# Fitting a nanobody to a DUF306 domain protein

The surface this nanobody covers belongs to a DUF306 domain-containing protein from Verrucomicrobiota. It brings together strands, loops and a short stretch of helix, and it mixes hydrophobic side chains with charged ones.

Target sequence: MKTLLPLLTCAALALSLTACQTTMPARQFAEPASGWQTKTGQLAYTDGRMSLIGEVLVRYSKGGDFELTFTKAGGITLLSIRQDANFAQAEGPLARGRWSGTTAEAPARLKGWFQLRDKIVNGRRMTSIRHDAGEQSFTLRF

Starting nanobody (VHH): EVQLVESGGGLVQAGGSLRLSCVASGIDLLNNMMAWYRQPPGNERDWVATIRIGFLGYADSVKGRFTVSRDNAKNTLYLQMNSLEPEDTATYYCWDIQSNIWGQGTLVTVSS

The two are predicted to dock like this:
């Protein structure tokens, strides 16, 4: 009797248990809830070639769910970020469109932005945050 | 002191092509992050494309059909629009993101 028969049987049962019983596709990120913290402030950004100053809106949970919106005066959003511990999504002109993936896979242009999550969540009572990531520099003031 | 003037809009049939120009003064386009936005009738402004040295991005709806370029000697930004669709009907704006200065816009109408 070949070993293929037991493997095929176990694989089929395992696939049916894991694949067919998964829930409907869930949203990748939690929706903001009343227990989330909200901070608004100003962000000064530079990457060595340009400087941008705008408004930042941040929402986060104690569990590390995170939203950041960076907006120029007049209401035009330059970057929207959604994150948790492992996954990130970015959208807007500063993201060159839309990007999503694990934070480890992030392109260089977005890594400094995604690193703000830990700085903000772990520094929830801080009114000023400074962060450098390669050529990128961030100064937030809440 | 920064001024942006768009031109080249007009009426074009679906499938056609059009090139928009944005002439800048008061800045050097080489070092600035520039964008094209469009505002369809009755809608908000939508991002179209962004360009800077080492940085080029397009909205999914225009990828493969629209091309941003610039002529640094003329301090002019271009948007080449090919395979135009009626959904591309909008007022097109250039924007200097750093100074937050917009042009007045140029109207593009795509008829079926």
């Amino acid at each position: 009797m070949k070993t293929l028969l037991p493997l095929l049987t176990c694989a089929a049962l395992a696939l049916s248990l894991t694949a067919c019983q998964t829930t409907m596709p869930a949203r990748q990120f939690a929706e903001p809830a009343s227990g989330w913290q909200t901070k608004t402030g100003q962000l000064a950004y530079t990457d060595g070639r340009m400087s941008l100053i705008g408004e930042v809106l941040v929402r986060y949970s104690k569990g590390g769910d995170f939203e950041l919106t960076f907006t120029k005066a007049g209401g035009i959003t330059l970057l929207s970020i959604r994150q948790d511990a492992n996954f990130a999504q970015a959208e807007g002109p500063l993201a060159r469109g839309r990007w999503s993936g694990t934070t480890a896979e992030a392109p260089a242009r977005l890594k400094g932005w995604f690193q703000l999550r830990d700085k903000i969540v772990n520094g929830r009572r801080m009114t000023s945050i400074r962060h450098d990531a390669g050529e990128q520099s961030f100064t937030l003031r809440f | 002191e920064v001024q942006l003037v768009e031109s080249g809009g007009g009426l074009v049939q679906a499938g056609g092509s059009l090139r928009l120009s944005c002439v800048a003064s008061g800045i050097d386009l080489l070092n600035n992050m520039m964008a094209w936005y469009r505002q369809p009738p009755g809608n908000e402004r939508d991002w179209v494309a962004t360009i800077r040295i080492g940085f080029l991005g397009y909205a999914d709806s225009v990828k493969g059909r629209f091309t941003v370029s610039r002529d640094n000697a003329k301090n002019t930004l271009y948007l080449q629009m090919n395979s135009l669709e009626p959904e591309d009907t909008a007022t097109y704006y250039c924007w200097d993101i750093q100074s937050n200065i917009w042009g007045q816009g140029t109207l593009v109408t795509v008829s079926s």

Numbering runs sequentially along each chain and follows no antibody scheme. The target's Met50, Ile76, Leu78, Pro93 and Leu94 supply nonpolar surface, while its Asp47, Arg49, Lys72, Arg96 and Arg98 supply charge. The binder meets them with its framework and all three CDR loops.

All structures and binding effects here are computed, and none has been checked by experiment. Each candidate is compared with the parent, the best design so far, and its edits carry forward only if it improves on that parent.

## 1. Gly57→Tyr

In the binder's CDR2, Gly57 grazes target Arg96. Compared with the parent, Gly57→Tyr produces much looser predicted binding. The candidate cannot be placed reliably on the target. Glycine has no side chain, so a plausible inference is that this spot lacks room for a ring or needs glycine's backbone freedom.

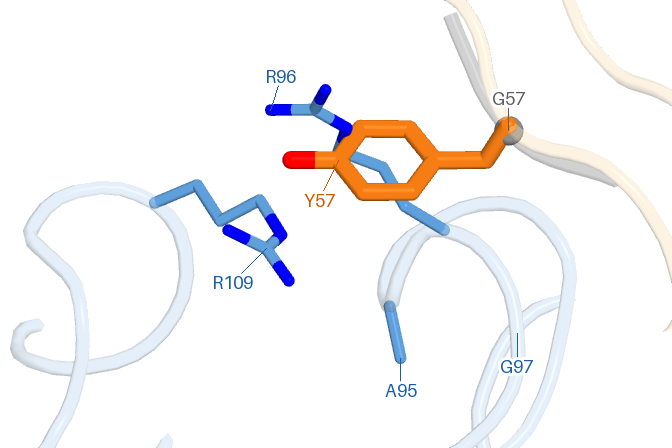
Gly57→Tyr laid onto the parent's pose near target Arg96 and Gly97, with the old residue gray, the new one orange and target residues blue. These views use one predicted model apiece and draw its polar contacts as dashes; a bond that most other predictions lack is treated as absent in the text.

## 2. Arg52→Gly

The binder's Arg52, in CDR2, forms a salt bridge with target Asp47 and rests against Met50. After Arg52→Gly, the binder is expected to hold the target more loosely than the parent does. No dependable binding geometry emerges. Glycine removes both charge and packing surface, and this edit alone cannot tell us which matters.

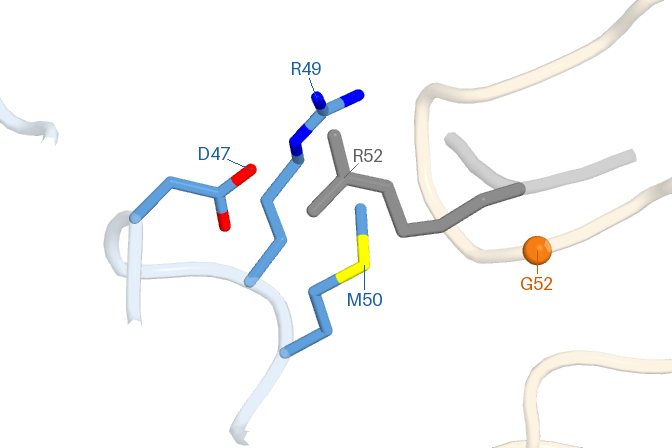
Arg52→Gly beside target Asp47, Arg49 and Met50.

## 3. Leu56→Phe + Gly57→Ala

In CDR2, binder Leu56 makes a backbone hydrogen bond to target Arg96, which Gly57 only brushes. With both edits, the candidate is predicted to bind far more loosely, and its position on the target is uncertain. Even a methyl group may be too much at position 57, although the new phenylalanine could also be responsible.

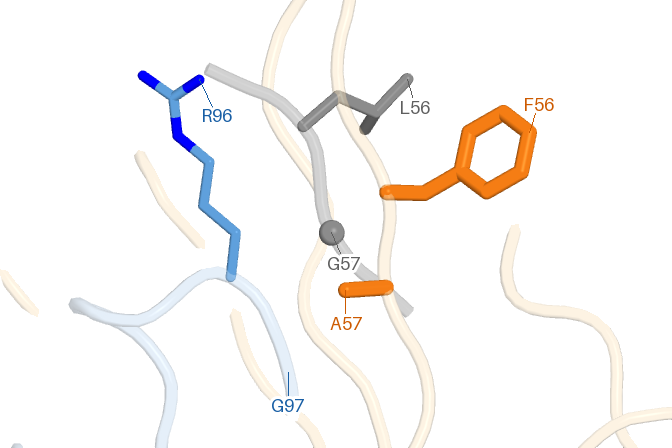
Leu56→Phe + Gly57→Ala near target Arg96 and Gly97.

## 4. Phe55→Tyr + Gly57→Arg

Binder Phe55, in CDR2, lies against target Pro93, Leu94 and Arg96, with Gly57 at the edge of Arg96. This candidate's computed affinity is much lower than the parent's, and the model settles on no clear arrangement. An arginine beside target Arg96 could bring crowding and repulsion, but we cannot separate its effect from that of the tyrosine hydroxyl.

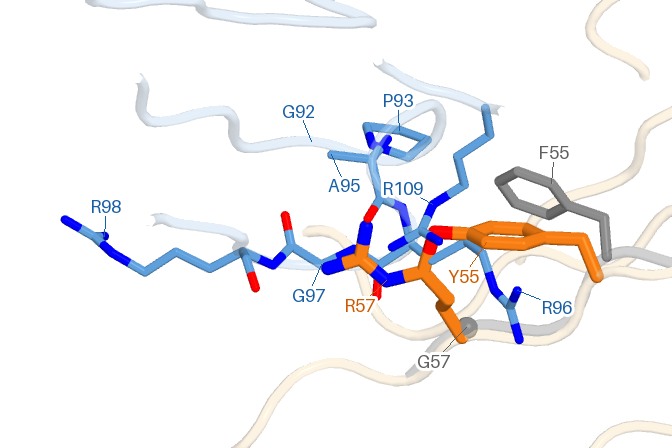
Phe55→Tyr + Gly57→Arg laid onto the parent's pose near target Pro93, Arg96 and Arg98.

## 5. Asn31→Tyr

The binder's Asn31, in CDR1, has only glancing contact with target Arg49. The modelled interaction is essentially unaffected by Asn31→Tyr, so the parent stays. The tyrosine finds no lasting partner on the target, which suggests that this position is peripheral.

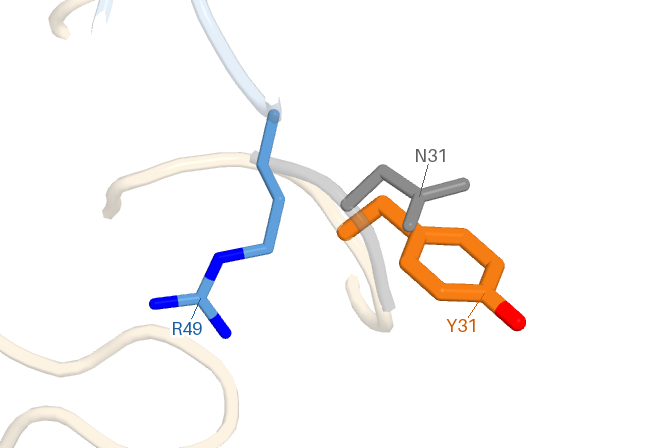
Asn31→Tyr with target Arg49.

## 6. Ile97→Arg

In CDR3, binder Ile97 sits against Leu78 on a target strand. With Ile97→Arg, predicted binding deteriorates sharply versus the parent. The resulting complex is too uncertain to read contacts from. The likely cost is placing a charge against nonpolar surface, where it gives up water without gaining a partner.

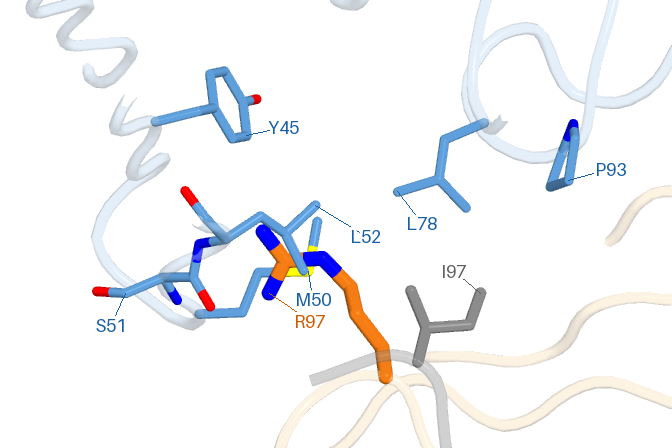
Ile97→Arg laid onto the parent's pose among target Tyr45, Met50, Leu52 and Leu78.

## 7. Ile53→Arg + Asn100→Asp

Binder Ile53, in CDR2, skims target Arg49. Binder Asn100, in CDR3, leans on target Lys72 and hydrogen-bonds to the backbone of Ala73. Together the edits produce looser predicted binding than the parent's, with no trustworthy pose. The new arginine might repel Arg49, and aspartate lacks asparagine's side-chain hydrogen-bond donor. Either could contribute.

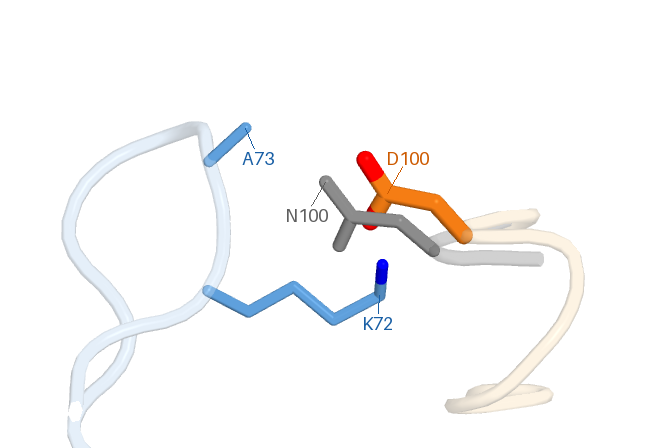
The Asn100→Asp edit beside target Lys72 and Ala73.

## 8. Arg52→Phe

The parent's Arg52 pairs with target Asp47 and contacts Met50. After Arg52→Phe, the binder is expected to hold on about as tightly as the parent, and the edit is not kept. The ring lies against target Arg49 and Met50. Since glycine falls short here, packing apparently can make up for the missing salt bridge in this parent.

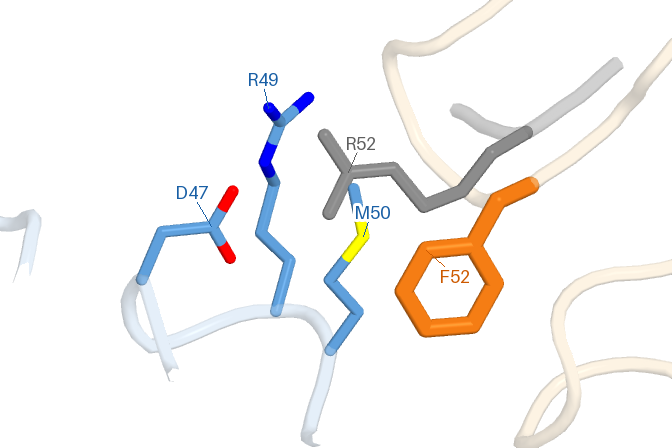
Arg52→Phe with target Asp47, Arg49 and Met50.

## 9. Gly54→Asp

The binder's Gly54, in CDR2, has no consistent contact with the target. With Gly54→Asp, the candidate is predicted to bind more tightly, and it becomes the parent.

Asp54 rests against target Arg49, forms a salt bridge with it, and makes a backbone hydrogen bond to Arg96. A carboxylate probably suits this spot because both neighboring target loops present positive charge.

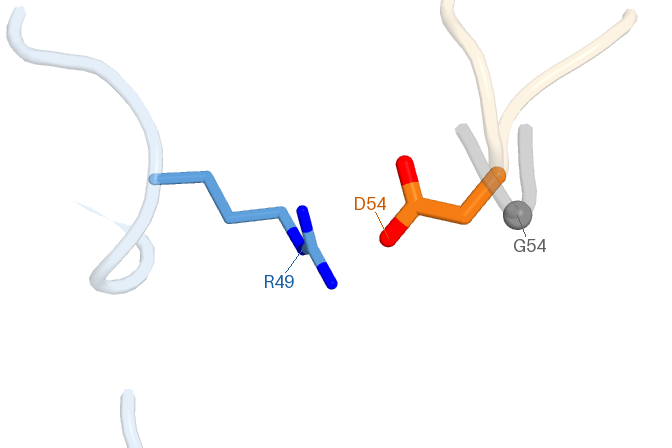
Gly54→Asp beside target Arg49.

## 10. Phe55→Gly

The ring of binder Phe55 covers target Pro93, Leu94 and Arg96. The Phe55→Gly candidate's computed affinity is higher than the parent's, so the edit carries forward alongside Asp54.

Gly55 itself hardly reaches Arg96, but other contacts shift. Binder Asp54 moves its salt bridge from target Arg49 to Arg96, binder Met33 gains contact with target Pro93, and binder Arg52 loses its packing against Arg49. Removing the ring may let the loop settle more favorably. A side chain can touch the target extensively and still be worth removing.

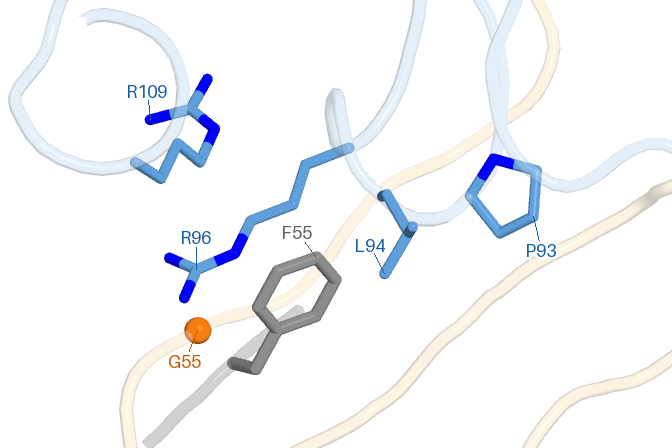
Phe55→Gly near target Pro93, Leu94 and Arg96.

## 11. Gly55→Leu

The parent's Gly55 lightly touches target Arg96. With Gly55→Leu, the modelled interaction suffers greatly. Leucine presses against Arg96, and the salt bridge from binder Asp54 switches from Arg96 back to Arg49. As with phenylalanine, bulk here seems to keep the aspartate from pairing with Arg96.

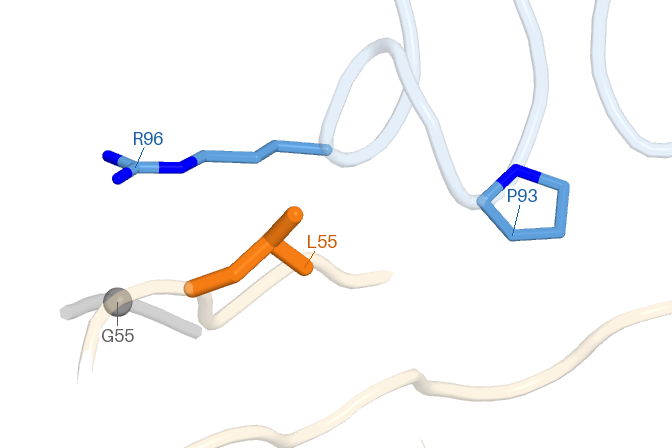
Gly55→Leu beside target Pro93 and Arg96.

## 12. Gly57→Arg

Binder Gly57 still just reaches target Arg96. With Gly57→Arg alone, predicted binding deteriorates severely versus the parent, and no reliable placement is found. Every candidate that replaces this glycine, whether with tyrosine, alanine or arginine, fares much worse. That points more toward limited space or backbone geometry than toward charge alone.

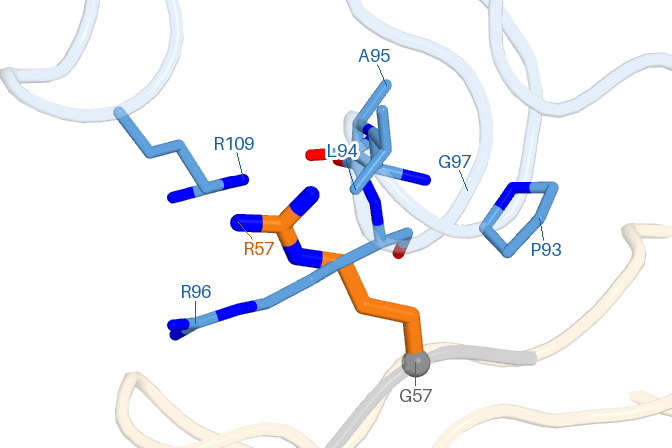
Gly57→Arg laid onto the parent's pose near target Ala95, Arg96, Gly97 and Arg109.

## 13. Arg52→Phe + Asn100→Asp

Binder Arg52 now bridges to target Asp47 while sitting near the like charges of Arg49 and Arg96. Binder Asn100 contacts target Lys72. Compared with the parent, the paired edits produce looser predicted binding.

Phe52 lies against Arg49 and Arg96, Asp100 only grazes Lys72 and Ala73, and binder Asp54 loses its backbone hydrogen bond to Arg96. The ring may disturb the remodelled CDR2, though this candidate does not isolate it.

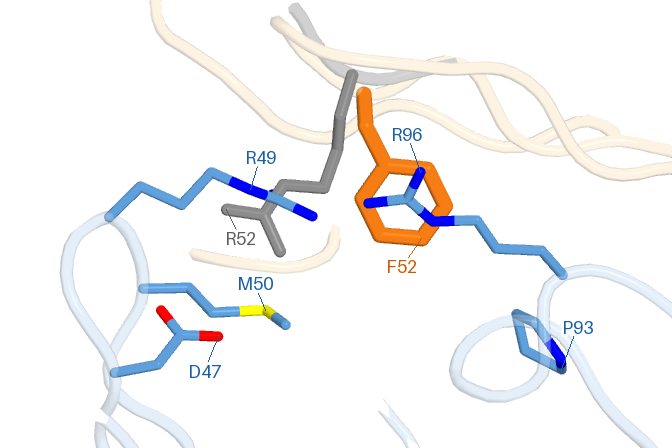
The Arg52→Phe edit among target Asp47, Arg49, Met50 and Arg96.

## 14. Ile53→Ser + Leu56→Thr

In this parent's CDR2, Ile53 brushes target Arg49 and Leu56 brushes target Arg96. After both edits, the binder is expected to hold the target more tightly, and this candidate becomes the parent.

Ser53 and Thr56 touch the same arginines just as lightly, and binder Met33 loses contact with target Pro93. The contacts do not explain the gain. Small polar residues may suit the loop better, but neither edit can be credited alone.

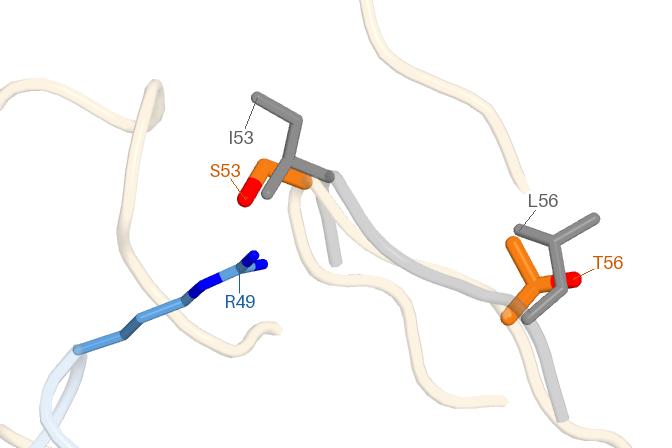
Ile53→Ser + Leu56→Thr with target Arg49.

## 15. Asn100→Asp

The parent's Asn100 rests on target Lys72 and hydrogen-bonds to the Ala73 backbone. With Asn100→Asp alone, the candidate is predicted to bind much like the parent, which is retained.

Aspartate keeps only faint contact with both residues and forms no salt bridge with the lysine, so the hydrogen bond appears dispensable. This shifts suspicion toward Ile53→Arg in candidate 7 and Arg52→Phe in candidate 13, although those have different parents.

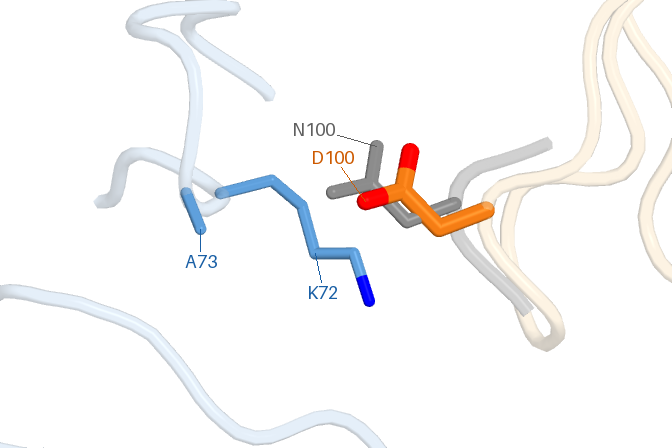
Asn100→Asp near target Lys72 and Ala73.

## 16. Asp54→Gly

In the current parent, Asp54 forms salt bridges with target Arg49 and Arg96, lies against Arg49, and makes a backbone hydrogen bond to Arg96. The Asp54→Gly candidate's computed affinity is lower than the parent's.

Glycine keeps the hydrogen bond but loses the rest. Binder Met33 regains target Pro93 and binder Arg52 is no longer close to Arg96, evidently without compensating. The reversal suggests that the acidic side chain itself contributes.

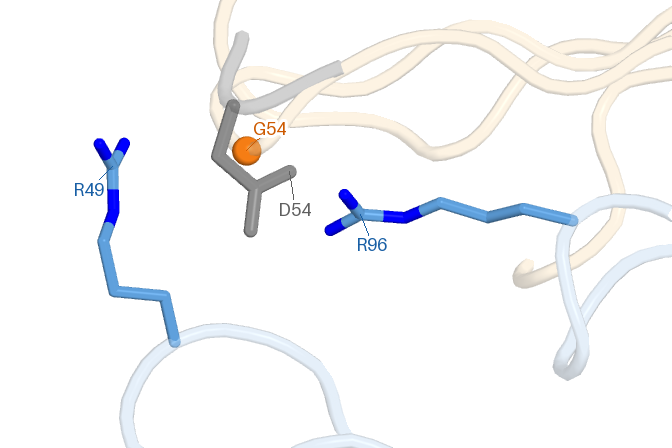
Asp54→Gly beside target Arg49 and Arg96.

## 17. Asp54→Ile

This edit starts from the same binder Asp54, paired with target Arg49 and Arg96. With Asp54→Ile, the modelled interaction suffers heavily. Isoleucine scarcely contacts either arginine, while binder Met33 and Arg52 change contacts as they do with glycine. Here the backbone hydrogen bond disappears along with the salt bridges, which may explain why a branched nonpolar side chain costs more than none.

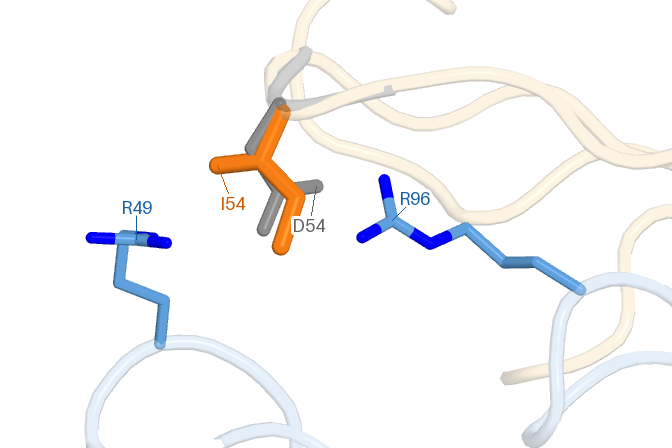
Asp54→Ile with target Arg49 and Arg96.

## 18. Arg52→Trp

Binder Arg52 pairs with target Asp47 and lies against Arg49 and Met50, close to the positive charges of Arg49 and Arg96. With Arg52→Trp, predicted binding deteriorates steeply versus the parent.

Tryptophan trades those contacts for packing against Arg96. Binder Met33 gains target Pro93, but binder Asp54 loses its backbone hydrogen bond to Arg96, as in candidate 13. In the remodelled loop, an aromatic ring at position 52 probably interferes with that bond.

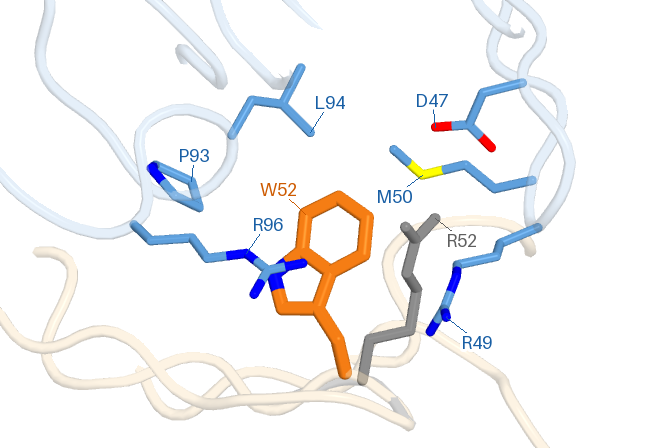
Arg52→Trp among target Asp47, Arg49, Met50 and Arg96.

## What this target wants from a binder

The best design is candidate 14, carrying Ile53→Ser + Gly54→Asp + Phe55→Gly + Leu56→Thr. Its predicted binding is far better than the starting nanobody's, and its interface is modelled with confidence.

Final sequence: EVQLVESGGGLVQAGGSLRLSCVASGIDLLNNMMAWYRQPPGNERDWVATIRSDGTGYADSVKGRFTVSRDNAKNTLYLQMNSLEPEDTATYYCWDIQSNIWGQGTLVTVSS

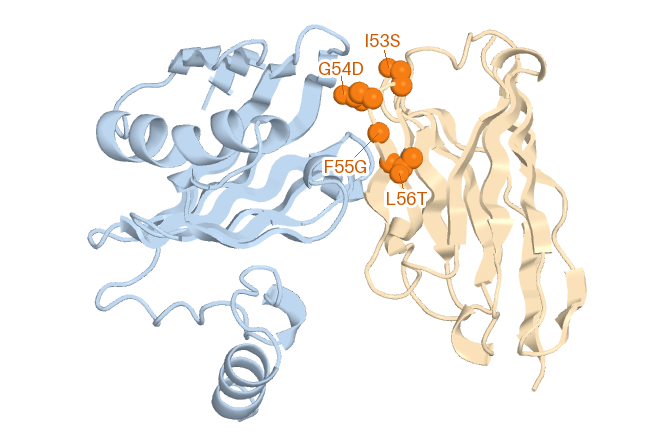
The whole final complex, with the target pale blue, the binder pale orange and side chains that differ from the start as orange spheres.

The predictions favor a compact CDR2 that presents Asp54 to target Arg49 and Arg96. They favor glycine at binder positions 55 and 57, with the small polar pair Ser53 and Thr56 alongside. At binder position 52, arginine offers both packing and a salt bridge to target Asp47, and phenylalanine matches it only in the starting loop.

Beyond CDR2, the modelled interface is largely hydrophobic. Binder Tyr37, Trp95, Ile97 and Trp102 cover the target patch formed by Ile76 and Leu78, while binder Met33 and Gln98 meet target Met50. In the framework, Trp47 lies over target Pro93 and Arg96, and Asp60 pairs with target Arg98. Of these positions only 97 is tested, and there the predictions favor the nonpolar residue. Binder positions 31 and 100 tolerate the edits tried without gaining from them.

In the binder, the predictions argue against any side chain at 57, bulk at 55, loss of the acid at 54, glycine or tryptophan at 52, and positive charge at 97.